Shaping a nanobody to a strand and helix of CheX

A protein surface that mixes nonpolar side chains with polar and charged ones poses a chemical problem: a binder must cover the nonpolar groups closely while giving new partners to any polar groups it takes out of water. The site studied here, on the chemotaxis protein CheX from Rhodobacterales, spread such a mixture over a strand, a helix and adjoining loops. Every structure and binding effect described below was predicted by computation, and none was measured.

Target sequence: MNNHFDLPERLNHQGARHLYAALLGMPPGDTTLNAGGVTFVGGLALQVLLSAAAQWRSRGFRFDCLTMSPAFTDDIARMGVDPKELREIGSHAADYSCH

Starting nanobody: QVQLVESGGGLVQAGDSLRLSCAASGRTSRSDVSGWFRQALGKEREFVAVIFVETGLTYYTDSVKGRFTISRDNAKNTVYLQMNSLKPEDTAVYYCARTPPSGGYSPSSTSGWPYWGQGTQVTVSS

Predicted structure:
Amino acid sequence: MNNHFDLPERLNHQGARHLYAALLGMPPGDTTLNAGGVTFVGGLALQVLLSAAAQWRSRGFRFDCLTMSPAFTDDIARMGVDPKELREIGSHAADYSCH
Amino acid sequence: QVQLVESGGGLVQAGDSLRLSCAASGRTSRSDVSGWFRQALGKEREFVAVIFVETGLTYYTDSVKGRFTISRDNAKNTVYLQMNSLKPEDTAVYYCARTPPSGGYSPSSTSGWPYWGQGTQVTVSS
């Protein structure tokens, strides 16, 4: 099973709650997220993303935030998070082998 | 109580586009989740796409990603499914569904969705 999400423009408190509900309700499987339209990331949303990434990977599934807007990258960096924590390392996909 | 009415189905050729609409009426909320499911002849109803109405968060099944887009117009209380690059295997009755997000949401199962439309037929010929 391969799950694909388009993240909302604002990952504020409500966006974080909706993301959490969606992740809980989906079947187990590899998951990719499109953050290309995100203009704001709040602390709760980042916590949800990091927790989900860790939990998916511990179960043997990929968790990969493939497209990160500049705002997404800037906001998570301000909170001390390297974008690589939300990307898959060692993937056979082109994302990791950017050369 | 919520009523859902689908429209926009029809007979098209492979490669064509169609846009389905789902007009909702009754006691709806911005906190609702809306989705599209489809059922091909002789098969079980399967998940296609979902949108969280307030935030616009969307989720798609693999077979339609990149070709189908779910969207909403909250002013009209309407959810859309734009279907591009249609294939014969997309032939099905398409149903819209709606549920509050608390406690019962499940995009992979019909049991979490209390409100359904009557369906609209989409037929894609080769």

Residues are numbered sequentially along each chain, without an antibody numbering scheme, and all mutations were in the nanobody. The starting design had no reliable predicted binding mode. Each new design was built from the best design so far and compared with it.

The first design, T58S in CDR2, was predicted to be strongly advantageous. A defined complex appeared, in which the backbone of S58 hydrogen-bonded to the backbone of target strand residue D6. Serine lacks the branching methyl group of threonine and may have let the two backbones meet more easily. T58S was carried forward.

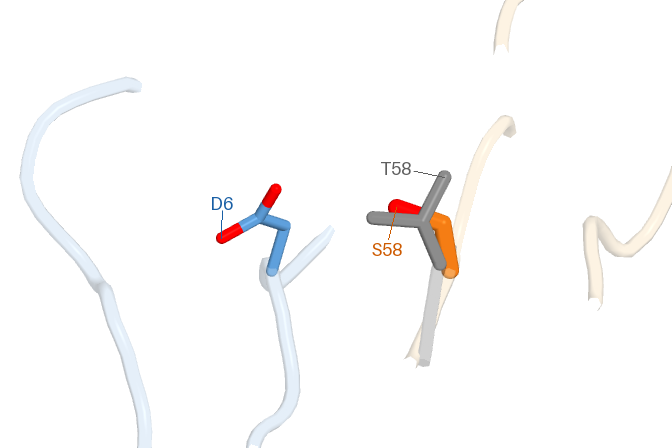
T58S beside target D6, with the old side chain gray, the new one orange and target residues blue, as in all the close-ups. Only one of the repeated predictions is pictured each time, with dashes for its possible hydrogen bonds; some don't hold up in repeat predictions, and the text doesn't count them.

L57Y, at the neighboring position, gave a large predicted loss. L57 had rested against target L7, P8, H18 and L19, bridging strand and helix, whereas the tyrosine design could not be placed with confidence. A long, rigid ring probably fitted this recess poorly.

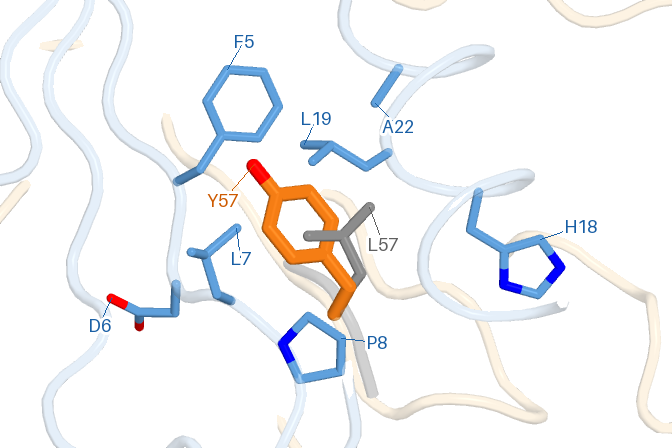
L57Y laid onto the earlier design's pose, with target F5, D6, L7, P8, H18, L19 and A22.

L57E also ranked far worse and left the binding mode uncertain. Glutamate is close to leucine in size, so the likelier cost here was placing a charge among largely nonpolar neighbors. Leucine stayed.

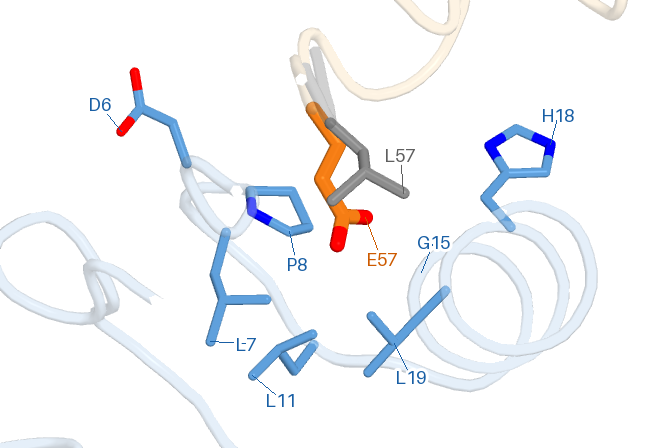
L57E laid onto the earlier design's pose, near target residues including L7, P8, H18 and L19.

P101L, in CDR3, was predicted to be beneficial. Proline had made no consistent contact, while leucine just reached H18 and A21 on the target helix. So light a touch explained little, and releasing proline's constraint on the loop may also have mattered. The mutation was kept.

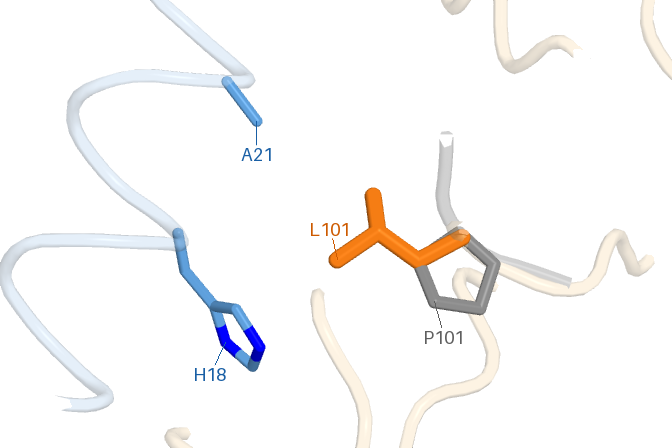
P101L with target H18 and A21.

S58Q/S108K was predicted to destabilize the complex severely. S58 had formed the backbone bond to target D6, and S108 in CDR3 had grazed target P27. With two longer side chains in their places no dependable pose remained, and their effects could not be separated.

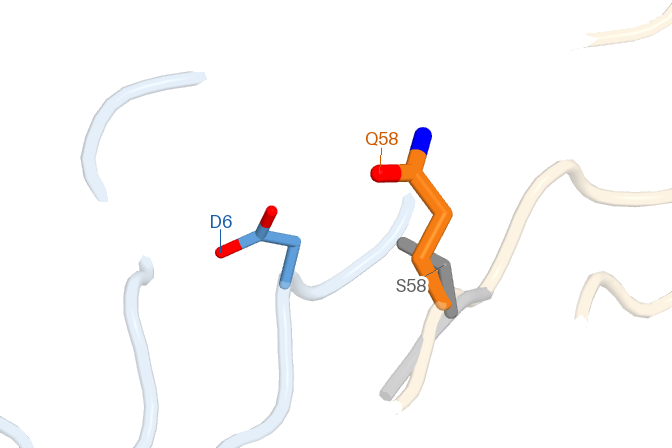
S58Q, one mutation of the pair, with target D6.

The reversion S58T ranked far worse. Threonine preserved the backbone bond and even added another hydrogen bond to target D6, but the nanobody's L57 lost contact with target L7. The extra bond apparently did not make up for the disturbed packing next door, and serine was retained.

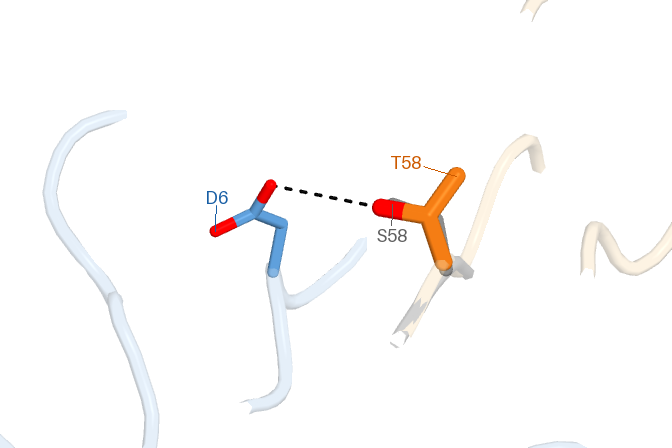
S58T with target D6.

T55S/L57W was predicted to be highly deleterious. T55 in CDR2 had lain against target Q14 and H18 and hydrogen-bonded to the histidine, while L57 had filled its recess. The double mutant had no credible pose. Bulky tryptophan was the likelier cause, given the tyrosine result, although it was not tested alone.

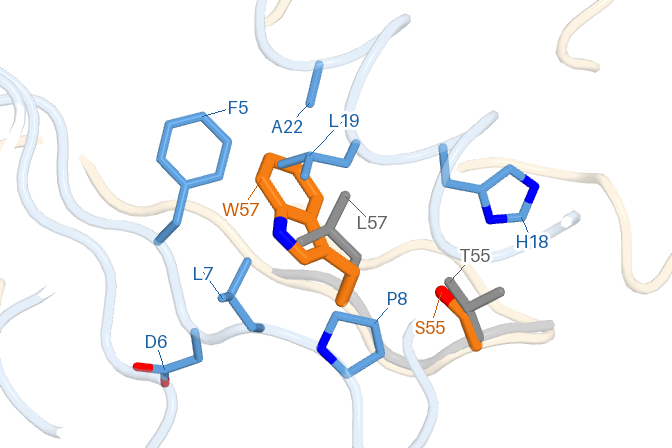
T55S/L57W laid onto the earlier design's pose, near target residues including L7, P8, H18 and L19.

S31D/E54G brought a predicted gain. In CDR1, S31 had lacked a lasting contact, but D31 hydrogen-bonded to target Q14 and H18 and formed a salt bridge with R17. A carboxylate is well suited to such a cluster of donors and positive charge. In CDR2, E54 gave up its hydrogen bond to Q14, and glycine only brushed Q14 and H18. Elsewhere in the nanobody, L101 settled against target A21 and Y59 lost contact with target A22. Neither mutation could be credited alone, and both were carried forward.

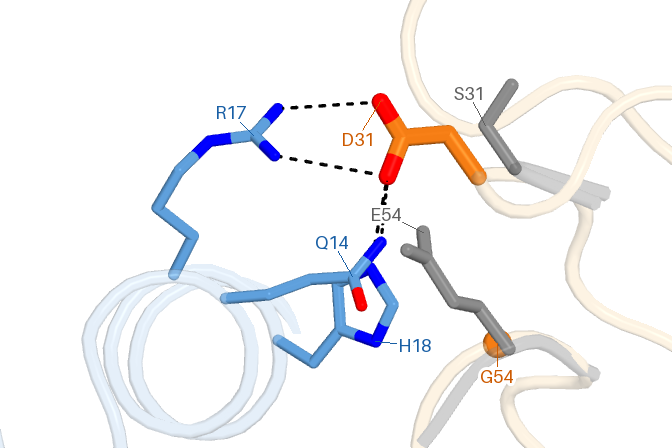
S31D/E54G with target Q14, R17 and H18.

R30S/T55S was predicted to stabilize the complex. R30 in CDR1 had only skimmed target Q14 and H18, whereas S30 made both backbone and side-chain hydrogen bonds to Q14. Removing a positive charge near target R17 may have helped too. S55 no longer packed against Q14 but kept threonine's contacts with target P8 and H18, including the hydrogen bond to H18. The pair joined the best design so far, with their separate contributions unknown.

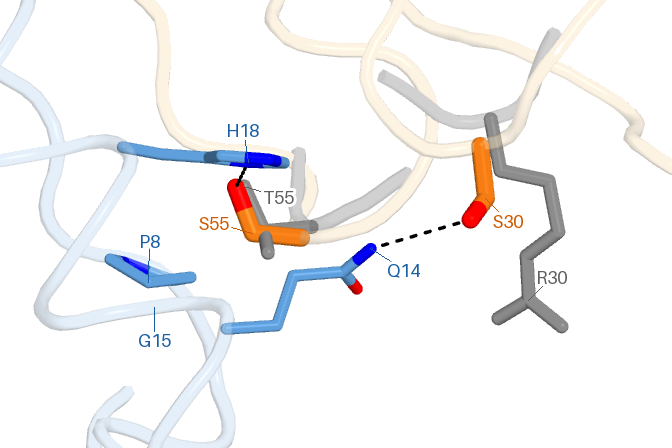
R30S/T55S with target P8, Q14, G15 and H18.

S55M/L101W was predicted to be very damaging, and no pose could be assigned with confidence. Methionine removed the hydroxyl suited to bonding with target H18, and tryptophan put a large ring where leucine had met target A21. Either change could have been responsible.

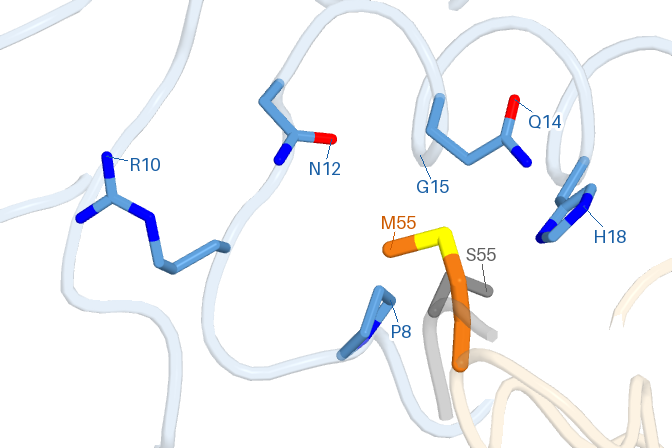
S55M, one mutation of the pair, near target residues including P8, Q14 and H18.

S58Y ranked worse. Tyrosine packed against target D6 and hydrogen-bonded to it, but the bond between the two backbones disappeared, as did the contact of nanobody L57 with target L7. Side-chain contacts seemed a poor exchange for close backbone pairing.

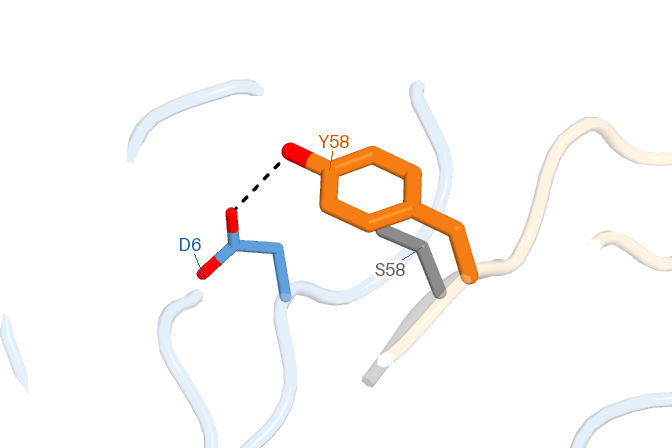
S58Y with target D6.

S58T, tried again in the current background, was predicted to be neutral. Threonine kept the backbone bond to target D6, and this time L57 did not lose target L7. The methyl group therefore carried no fixed penalty, and the contacts added by then around the helix may have steadied the pose. Serine remained in the best design so far.

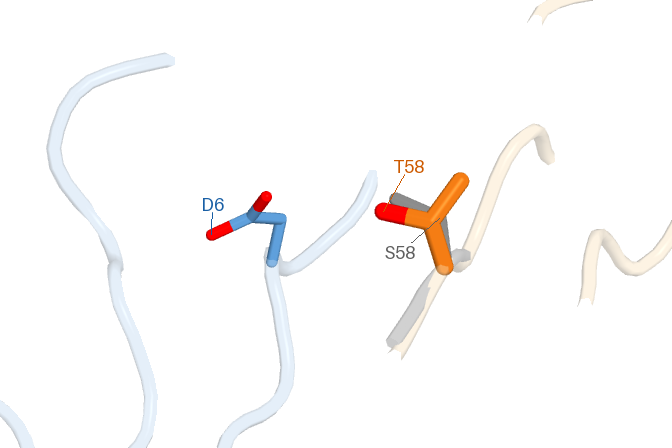
S58T in the later background, with target D6.

S55G/L57Y produced a large predicted loss. S55 had bonded to target H18, and L57 by now touched target F5 as well as L7, P8, H18 and L19. The mutant had no well-defined complex. Tyrosine alone had done the same earlier, so little could be concluded about glycine.

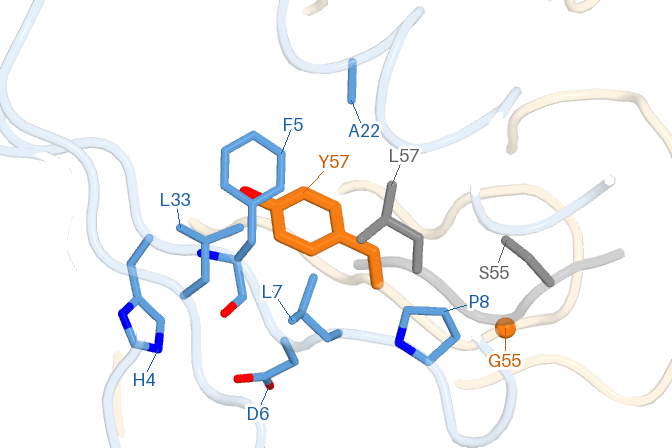
S55G/L57Y laid onto the earlier design's pose, near target residues including F5, L7, P8 and A22.

G103S, in CDR3, was predicted to be tolerated. Neither glycine nor serine made a persistent contact with the target, which fitted the lack of effect. The mutation was not adopted.

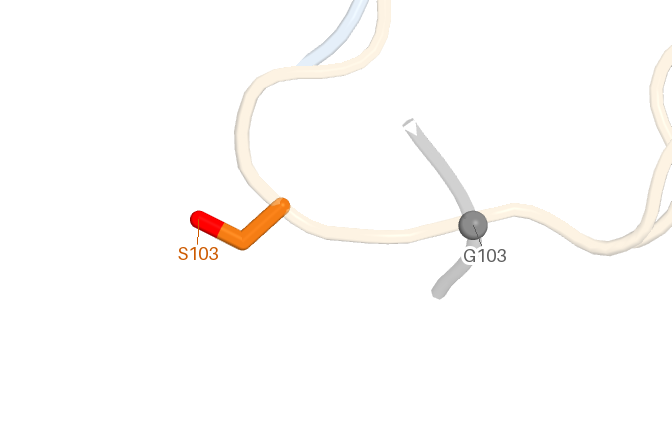
G103S with the old binder laid onto the new pose, and no target residue close enough to be drawn.

Y59F, in CDR2, ranked about the same. Tyrosine had packed against target F5 and M26. Phenylalanine kept only F5, while Y105 in the nanobody's CDR3 gained contact with target A22. The hydroxyl appeared dispensable, but removing it offered no advantage, and tyrosine stayed.

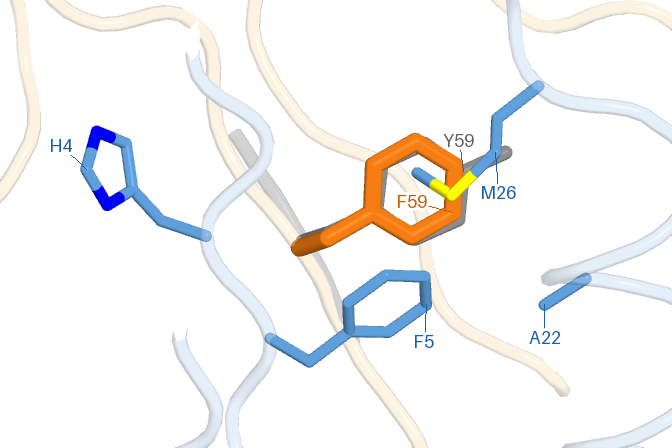
Y59F with target H4, F5, A22 and M26.

S55T/L57F was predicted to be strongly deleterious. T55 kept serine's contacts and regained target Q14. F57 still touched target F5, P8, H18 and L19, but traded L7 for A22, and nanobody Y59 lost target M26. Since threonine had served at position 55 before, the ring was the more probable cause, though the pair did not isolate it.

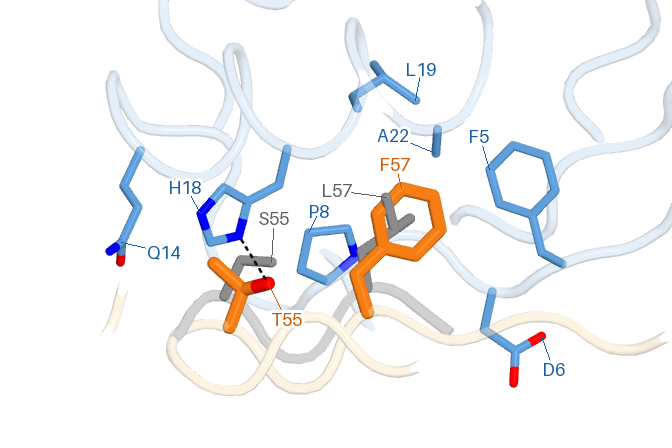
S55T/L57F near target residues including F5, P8, Q14, H18, L19 and A22.

The best design overall carried R30S/S31D/E54G/T55S/T58S/P101L. It ranked far better than the start, and its interface was predicted with confidence.

Final nanobody: QVQLVESGGGLVQAGDSLRLSCAASGRTSSDDVSGWFRQALGKEREFVAVIFVGSGLSYYTDSVKGRFTISRDNAKNTVYLQMNSLKPEDTAVYYCARTPLSGGYSPSSTSGWPYWGQGTQVTVSS

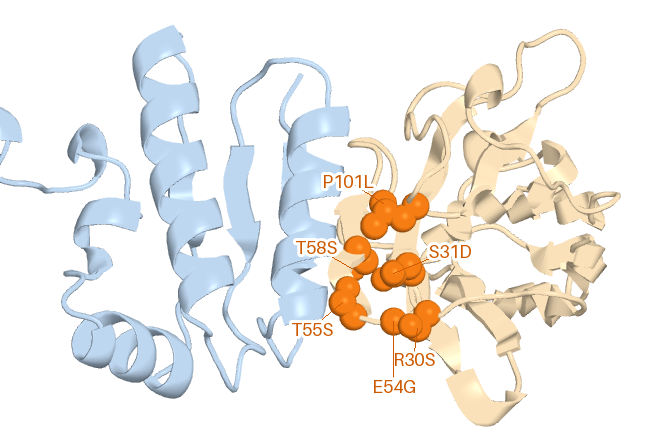
The whole final complex, with the target pale blue, the nanobody pale orange and the side chains that differ from the start as orange spheres.

For this target, the predictions favor an interface centered on CDR2. Nanobody position 57 needs a moderate, branched, nonpolar side chain, with leucine reaching target F5, L7, P8, H18 and L19. Position 58 should be small enough to allow backbone pairing with target D6, serine being more dependable than threonine. A small hydroxyl residue suits position 55, beside target H18, and either tyrosine or phenylalanine at 59 can cover target F5.

On the polar part of the helix, the favored arrangement has serine at 30 bonding to target Q14 and aspartate at 31 engaging Q14, R17 and H18, with glycine at 54, although each was introduced as half of a pair. Leucine at 101 meets target A21. The unchanged nanobody residues F52, P107 and framework K65 complete the interface, against target H18 and A22, G25, and H4, respectively. The predictions argue against aromatic rings or a negative charge at 57, large side chains at 58 and, less certainly, added bulk at 55 or 101. They also argue against gaining a contact with target D6 at the expense of leucine's packing on target L7.